Shaping a minibinder against a type III secretion chaperone

A loop glutamate stands out on the target, a type III secretion system chaperone from Sulfidibacter corallicola, because a stretch of the starting binder both rests against it and hydrogen-bonds to it. The 70-residue minibinder also lays its first helix across nearby hydrophobic side chains. All structures and binding effects described here come from computation, not measurement.

Target sequence: MKATEKLNSWLISIGTDVGLALALNQNGICAVKREEGPPLILEADDDDPNLSMISPLVDLSRYSRTERRRLLETSLQMNHVGGLAEIGMLALDEAEDRLLLTWSMPLALLDEPKLAETMDALLRLAQTLKAGYESDFTAEREASAQHPPPEFPPLPGMFA

Starting binder: KLILKPSKKKVKDMTVEELTKANQNLVNIIESGIEDIEVEEDEDDEDFEELGAFSVKNGKPTLYRYKIVD

The two are predicted to dock like this:
Amino acid sequence: MKATEKLNSWLISIGTDVGLALALNQNGICAVKREEGPPLILEADDDDPNLSMISPLVDLSRYSRTERRRLLETSLQMNHVGGLAEIGMLALDEAEDRLLLTWSMPLALLDEPKLAETMDALLRLAQTLKAGYESDFTAEREASAQHPPPEFPPLPGMFA
Amino acid sequence: KLILKPSKKKVKDMTVEELTKANQNLVNIIESGIEDIEVEEDEDDEDFEELGAFSVKNGKPTLYRYKIVD
């Protein structure tokens, strides 16, 4: 059985159990989305021993240069041990200028329960991370709007 | 704008081809960047198609159909 066929059988089984339509398309891609929070995209290929999952968290082009720098610095700090608790890594998608949550594992190390657990964990983590990033700058921007006199961007290493 | 309605189909009764198409619909929606979502009451409408693994607030998984409007 091809690796993508085995993965697809697991996805269909998980979906049947939870009442959601899970399956790979012809390009080996499956999407999952909750109403609140970013989507999770699974990608597999028979020529690649690894399953990959990604979740786009924030569009960096919407932030100032200083805010962008702080987002990236925070993301690097979170990649250090303990921040993401072995669930995934934060990455820059330079082509689309987006911050991503990424995860990858050899298919040989997976089974259906692990796949389901990982998908749920990544969806929850992505939602929490996106909300946290947006909250940090929303409060700062609102304070600036209420006090329009000259304001300087926060120094690196300080958080809003 | 994305309009969602509950589907009358059950996932266990769907073929692999139907599941594959439903997933492709969700992939296309995600790639389109649509973020404005409205969930409506169930009404049979021929313009709606099955949507992949999308779950709404309150944690009860439900198979949805979707339509894109301006």
């Amino acid at each position: 059985m091809k690796a993508t066929e085995k993965l697809n059988s697991w996805l269909i089984s998980i979906g049947t159990d939870v009442g959601l339509a899970l399956a790979l398309n012809q390009n080996g891609i499956c999407a999952v989305k909750r109403e609140e929070g970013p989507p999770l995209i699974l990608e597999a290929d028979d020529d690649d021993p690894n399953l990959s999952m990604i979740s786009p968290l924030v569009d960096l082009s919407r932030y100032s240069r200083t805010e962008r720098r702080r987002l990236l610095e925070t993301s690097l700090q979170m990649n250090h041990v303990g921040g993401l608790a072995e669930i995934g890594m934060l990455a820059l998608d330079e082509a689309e200028d987006r911050l991503l949550l990424t995860w990858s594992m050899p298919l040989a190390l997976l089974d259906e329960p692990k796949l389901a657990e990982t998908m749920d964990a990544l969806l929850r983590l992505a939602q929490t991370l996106k909300a946290g990033y947006e909250s940090d700058f929303t409060a700062e921007r609102e304070a600036s709007a209420q006090h329009p006199p000259p304001e300087f961007p926060p120094l690196p290493g300080m958080f809003a | 704008k994305l309009i969602l309605k509950p589907s009358k189909k059950k996932v266990k009764d769907m073929t692999v081809e139907e599941l594959t198409k439903a997933n492709q619909n969700l992939v296309n929606i995600i790639e389109s960047g649509i973020e404005d979502i409205e969930v409506e009451e169930d009404e049979d409408d021929e313009d709606f198609e099955e949507l992949g693994a999308f779950s709404v607030k309150n944690g009860k998984p439900t198979l949805y159909r979707y339509k894109i409007v301006d």

Substitutions are always in the binder, and the residues a binder position touches are always the target's. Each mutant is made from the best design so far and compared with it, and only improvements are kept.

Are tryptophan in place of Asn23, phenylalanine in place of Ala53 and arginine in place of Lys57 likely to strengthen binding? Asn23 hydrogen-bonds to the target's backbone, Ala53 sits against Leu20, Leu22 and Val32, and Lys57 forms a salt bridge with Glu36. No, predicted binding is far weaker. No reliable pose emerges, possibly because the large rings cannot fit so near the target's backbone.

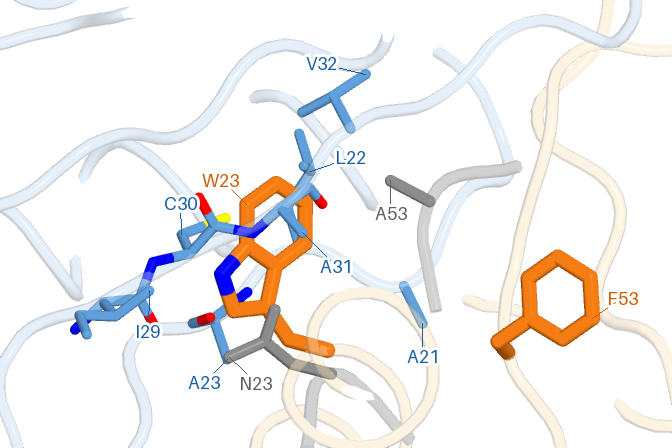
Tryptophan in place of Asn23 and phenylalanine in place of Ala53, overlaid on the earlier pose, with old side chains gray, new ones orange and target residues, including Leu22, Ala23 and Val32, blue. Throughout, dashed lines are the polar contacts of just the one model drawn; only those that persist from model to model count as bonds in the text.

Is a mutant with methionine in place of both Leu19 and Phe54, and tryptophan in place of Leu51, worse at binding? Leu19 touches the target's Ile12 and Ala21, Leu51 grazes Ala21, and Phe54 lies against Lys33 and Glu35. Yes, it is predicted to be worse. Met19 keeps its partners, Trp51 finds no lasting contact, and Met54 shifts to Leu20 and Arg34, suggesting that the binder's loop slips.

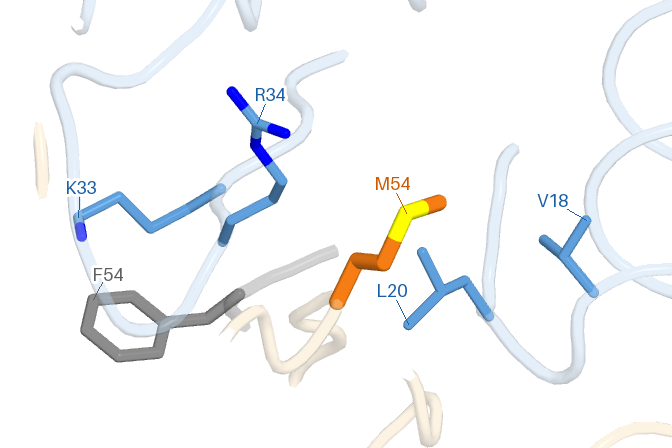
Methionine in place of Phe54 near target Leu20, Lys33 and Arg34, with the old binder overlaid on the new pose.

What verdict would you give phenylalanine in place of Ile30, a helix residue resting on the target's Pro39 and Ile41? Unfavourable: computed binding falls sharply. The ring keeps those partners and adds Ala31 and Lys33, but its bulk may push the helix out of position.

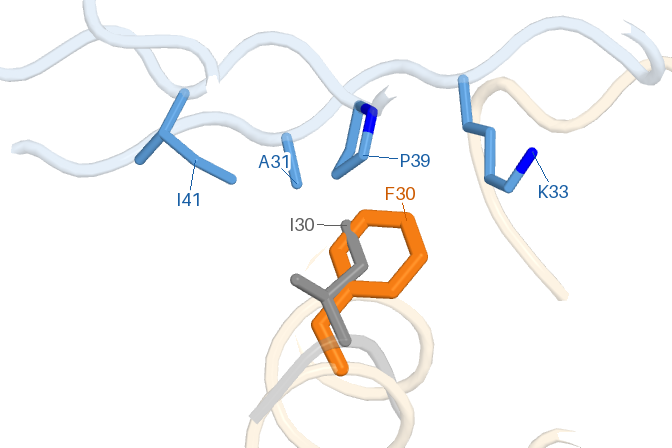
Phenylalanine in place of Ile30, beside target Ala31, Lys33, Pro39 and Ile41.

Does phenylalanine in place of Val11, a loop residue touching the target's Gly19 and Leu20, make a stronger or weaker binder? Much weaker, by prediction. The pose becomes uncertain, perhaps because a ring needs more room than this target loop allows.

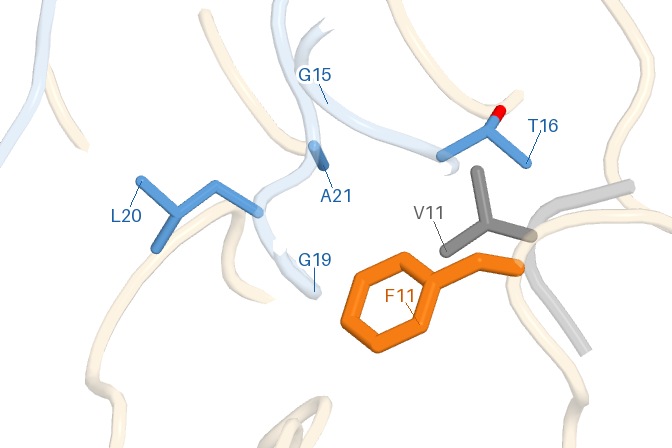
Phenylalanine in place of Val11, near target Thr16, Gly19 and Leu20.

Does tyrosine in place of Val39, a strand residue with no lasting target contact, make the association less stable? Yes, the modelled association is less stable. Tyrosine reaches the target's Glu35, but the contacts offer no clear explanation for the loss.

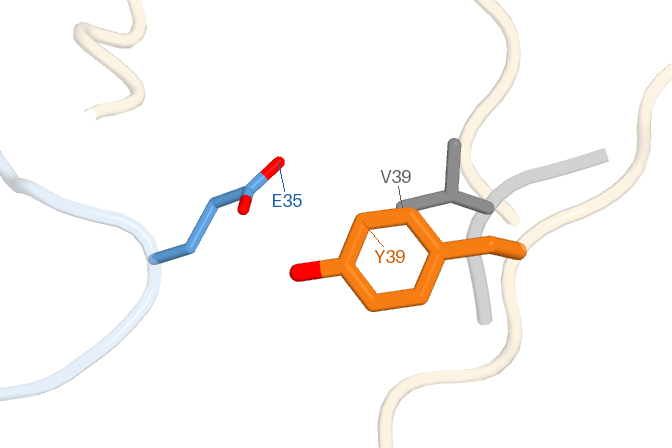
Tyrosine in place of Val39, with target Glu35.

Is leucine in place of Ser55 likely to strengthen binding? This loop serine makes backbone hydrogen bonds with the target's Lys33 and Glu35. Yes, predicted binding improves, and the substitution is carried forward. Leucine keeps those bonds and adds packing against Leu20 and Arg34, probably burying nonpolar surface that the small, polar serine cannot cover.

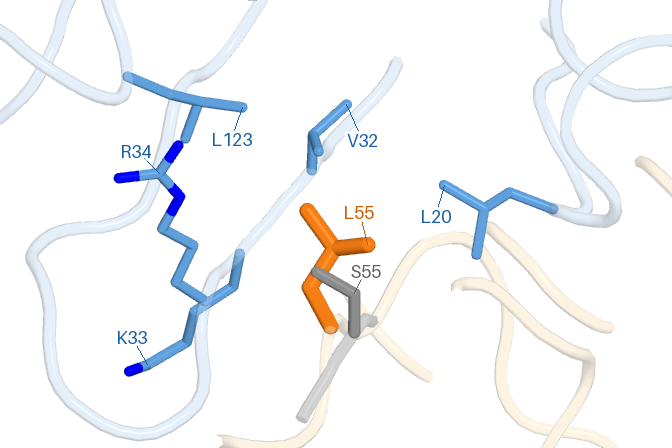
Leucine in place of Ser55, among target Leu20, Val32, Arg34 and Leu123.

Is binding worse with arginine in place of Lys12, phenylalanine in place of Leu26 and glutamine in place of Phe54? Lys12 brushes the target's Thr16, Leu26 covers Ala31, Val32 and Lys33, and Phe54 meets Lys33 and Glu35. Yes, it is predicted to be far worse. No dependable pose remains. Crowding at position 26 is plausible, but the three effects cannot be separated.

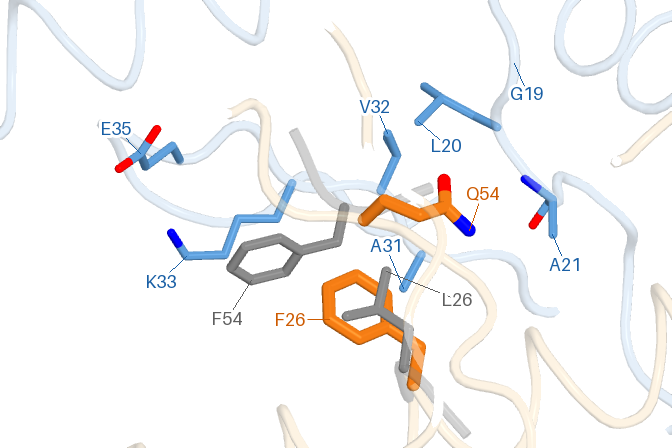
Phenylalanine in place of Leu26 and glutamine in place of Phe54, near target Ala31, Val32, Lys33 and Glu35.

How would you judge threonine in place of Ala53, which nestles against the target's Leu22 and Val32 and pairs with the backbone of Lys33? Unfavourable: expected binding drops steeply. Threonine only skims Leu20 and Lys33, and the backbone bond is gone. Its branched side chain probably holds the chains apart where a methyl group lets them meet.

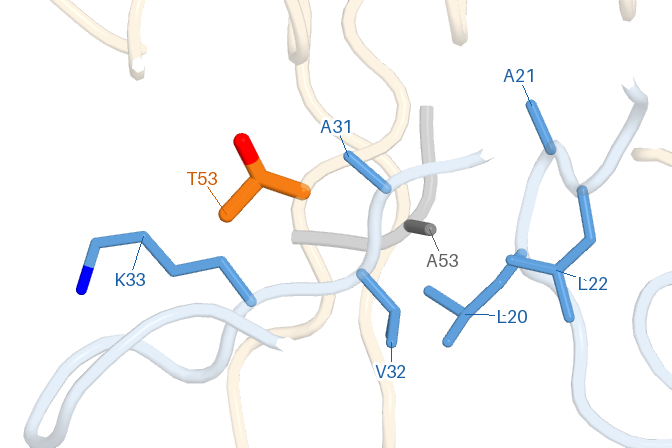
Threonine in place of Ala53, near target Leu20, Leu22, Val32 and Lys33.

Is the binder stronger or weaker with valine in place of Thr20, a helix residue touching the target's Asn25? Neither: it is predicted to be about on par, so threonine stays. The similarly shaped valine keeps the contact, suggesting that the hydroxyl contributes little.

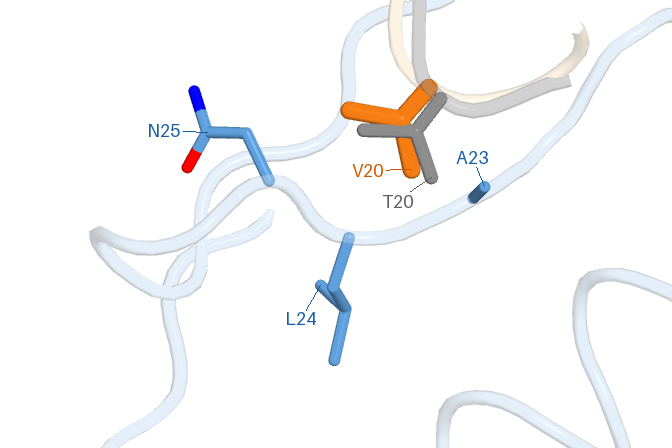
Valine in place of Thr20, beside target Ala23, Leu24 and Asn25.

Does arginine in place of Leu26, which lies across the target's Ala31, Val32 and Lys33, destabilize the association? Yes, the computed association is far less stable. No trustworthy pose is found. A long, positively charged side chain probably suits neither this nonpolar patch nor the neighbouring lysine.

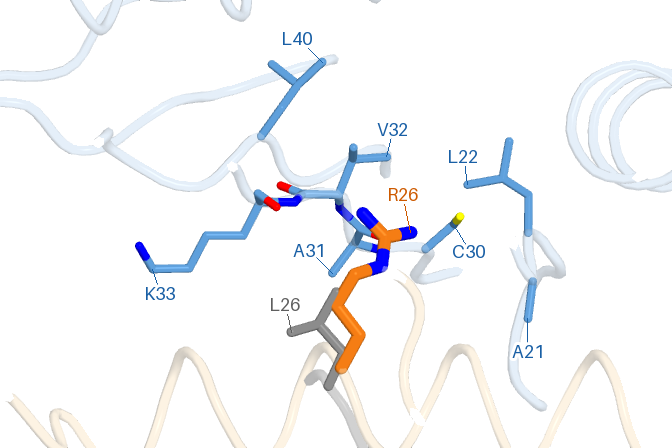
Arginine in place of Leu26, overlaid on the earlier pose near target Ala31, Val32 and Lys33.

Is methionine in place of Ala53, whose methyl group meets the target's Leu22 and Val32, likely to strengthen binding? No, it is predicted to weaken it greatly. Methionine lies against Lys33 and Glu35 instead, and the binder's Leu55 loses the target's Leu20. Together with threonine, this points to size, more than polarity, as the limit here.

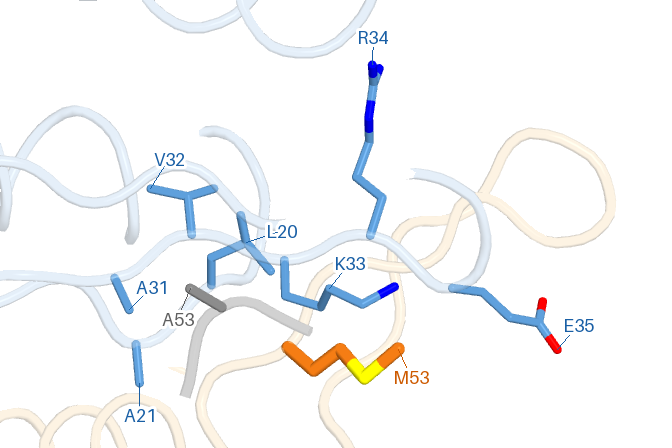
Methionine in place of Ala53, near target Val32, Lys33 and Glu35.

Is a mutant with methionine in place of Val16, glutamine in place of Thr20 and isoleucine in place of Gly52 a worse binder? Val16 touches the target's Ile12, Thr20 touches Asn25, and Gly52 grazes Ala21. Yes, far worse in the prediction. Met16 keeps Ile12 and Gln20 bonds to the backbone of Leu24, but Ile52 has no stable partner. The binder's Ala53 loses Leu22, Val32 and Lys33, so replacing the flexible glycine beside it may distort the loop.

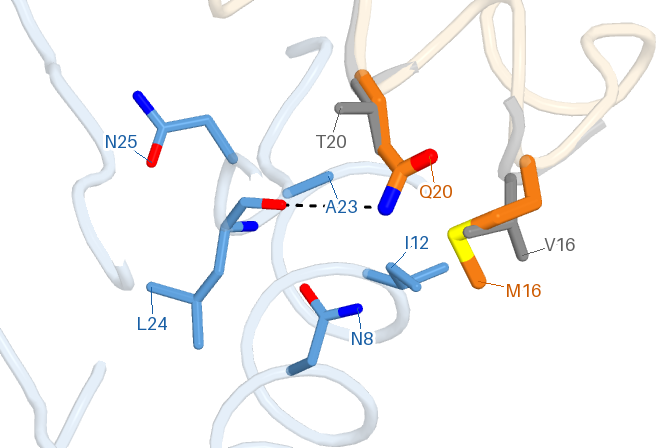
Glutamine in place of Thr20 and methionine in place of Val16, near target Ile12, Leu24 and Asn25.

What is your verdict on valine in place of Asn23, with tyrosine in place of both Phe54 and Leu63? Asn23 now bonds to the target's backbone at Ala21 and Ala31, Phe54 rests on Lys33 and Glu35, and Leu63 pairs with the backbone of Gly19. Unfavourable: modelled binding falls a long way. Tyr54 keeps its partners, while Val23 trades hydrogen bonds for packing against Leu22 and Ala23, and Tyr63 moves to Ala21. The lost bonds are a likely cause, since valine cannot stand in for an amide.

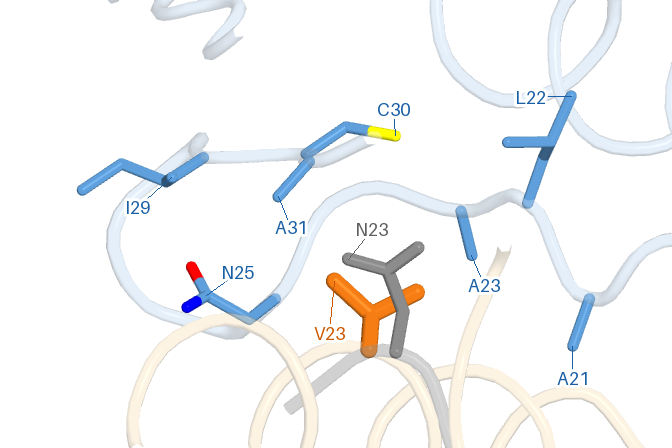
Valine in place of Asn23, among target Ala21, Leu22, Ala23 and Ala31.

Is binding stronger or weaker with aspartate in place of Gln24, leucine in place of Val27 and valine in place of Ile37? Gln24 hydrogen-bonds to the target's Asn25, Val27 just reaches Ile29 and Ala31, and Ile37 brushes Glu35. Stronger, by prediction, and all three join Leu55 in the best design so far. Asp24 keeps the hydrogen bond, Leu27 settles onto Ile29 and Ala31, and Val37 rests against Glu35. Leucine's longer reach may fill a hydrophobic gap, though its effect is not isolated.

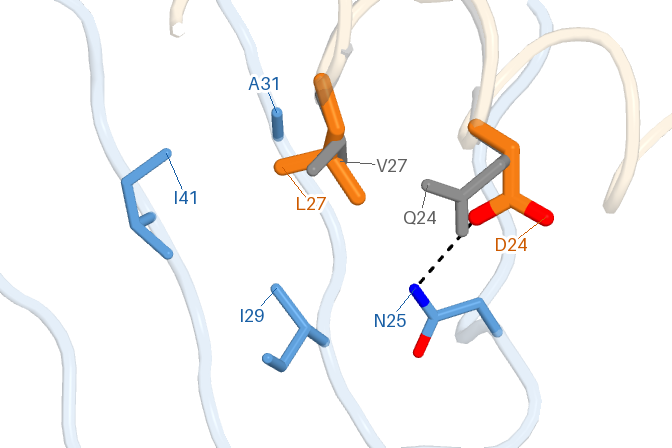
Leucine in place of Val27 and aspartate in place of Gln24, near target Asn25, Ile29 and Ala31.

Do valine in place of Leu27, glycine in place of Ala53 and aspartate in place of Val56 make the association less stable? Leu27 covers the target's Ile29 and Ala31, Ala53 meets Leu20, Leu22 and Val32, and Val56 skims Glu35. No, computed stability is about the same, and the mutant is set aside. Val27 touches Ile29 and Cys30, and Asp56 stays peripheral. Gly53 loses the packing but retains backbone bonds to Ala21 and Lys33, which may matter more.

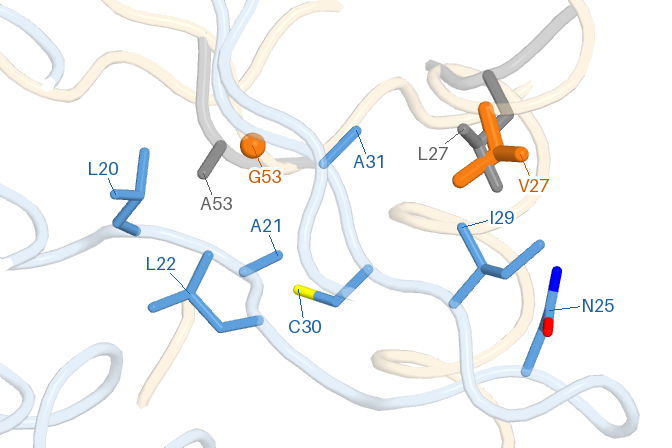
Glycine in place of Ala53 and valine in place of Leu27, near target Ala21, Leu22, Ile29 and Cys30.

Is tyrosine in place of Phe54, which lies along the target's Lys33 and Glu35, likely to strengthen binding? No, the predicted effect is neutral, and phenylalanine stays. The ring keeps both contacts, and the added hydroxyl appears neither to help nor to obstruct.

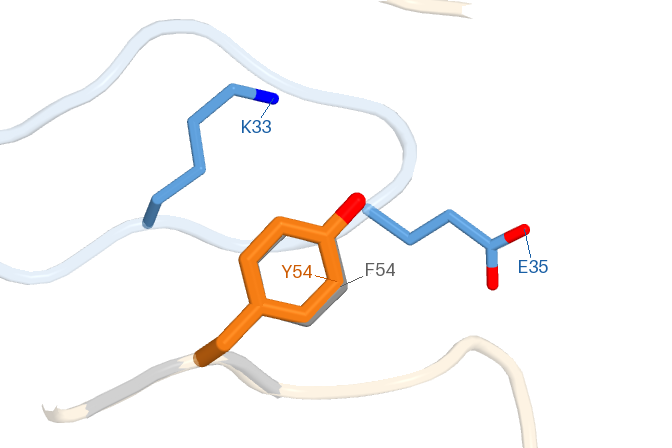
Tyrosine in place of Phe54, beside target Lys33 and Glu35.

Is binding worse with histidine in place of Phe54, isoleucine in place of Lys57 and phenylalanine in place of Leu63? Phe54 touches the target's Lys33 and Glu35, Lys57 has a backbone bond to Glu35 and a salt bridge to Glu36, and Leu63 bonds to Gly19. Yes, it is expected to be far worse. His54 keeps its partners, but Ile57 merely touches Glu36 and Phe63 shifts to Ala21. Losing the charge pair and backbone bonds probably contributes.

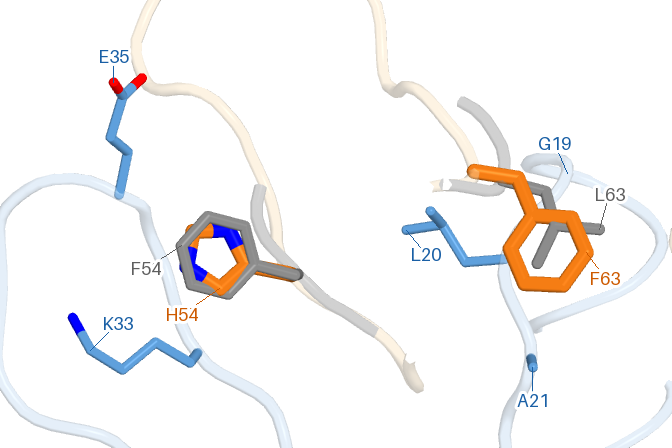
Histidine in place of Phe54 and phenylalanine in place of Leu63, near target Gly19, Ala21, Lys33 and Glu35.

How would you rate tyrosine in place of Met14, methionine in place of Thr20 and valine in place of Leu27? Met14 has no regular partner, Thr20 meets the target's Asn25, and Leu27 rests on Ile29 and Ala31. Unfavourable: predicted binding goes down. Tyr14 gains no firm contact, while Met20 and Val27 only graze the target, suggesting a more loosely seated helix.

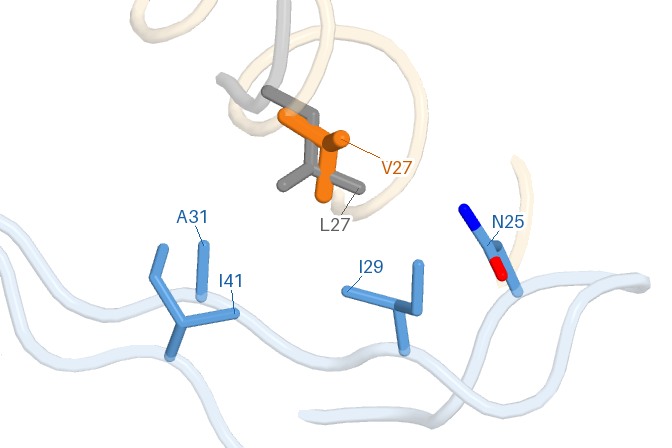
Valine in place of Leu27, near target Asn25, Ile29 and Ala31.

Does leucine in place of Ile30, now against the target's Lys33 and Pro39, make the association less stable? No, modelled stability is about the same, and isoleucine stays. Leucine keeps both contacts, probably because it matches isoleucine's volume where phenylalanine exceeds it.

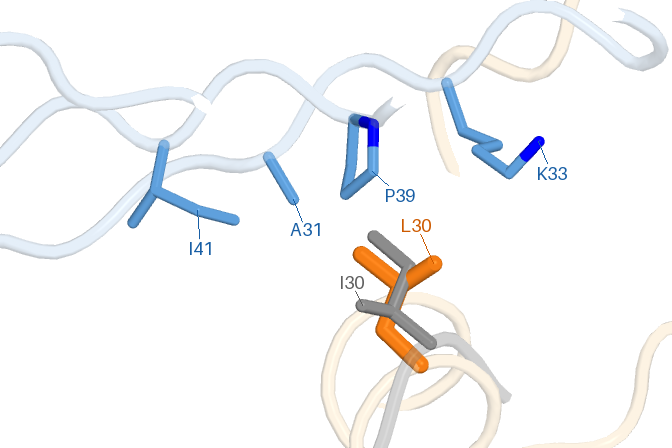
Leucine in place of Ile30, beside target Ala31, Lys33, Pro39 and Ile41.

The best design overall carries aspartate in place of Gln24, leucine in place of both Val27 and Ser55, and valine in place of Ile37. It is predicted to bind far better than the starting binder, with a confidently modelled interface.

Final binder: KLILKPSKKKVKDMTVEELTKANDNLLNIIESGIEDVEVEEDEDDEDFEELGAFLVKNGKPTLYRYKIVD

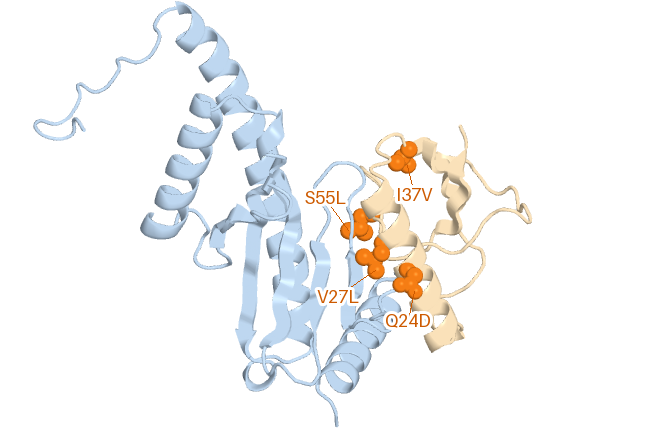
The whole final complex, with the target pale blue, the binder pale orange and side chains that differ from the start as orange spheres.

Against this target, the predictions favour a binder loop that pairs closely with the backbone of the target's Ala21, Lys33 and Glu35. That loop does best with a very small residue at 53, phenylalanine or tyrosine at 54, and leucine at 55 to cover the target's Leu20 and Arg34. The binder's Lys57, opposite Glu36, and Leu63, bonded to Gly19, look worth keeping, although they are changed only alongside other positions.

Along the binder's helix, the predictions favour medium-sized aliphatic side chains at 26, 30 and probably 27, over the target's Ile29, Ala31, Val32 and Pro39. Asparagine at 23 appears valuable for bonding to the target's backbone, while threonine or valine at 20 and a hydrogen-bonding residue at 24 suit the target's Asn25. The predictions argue against aromatic bulk at binder positions 11 and 30, arginine at 26, tyrosine at 39 and side chains larger than alanine at 53. Added hydrophobic contact seems most useful where it fills available space and preserves the backbone pairing.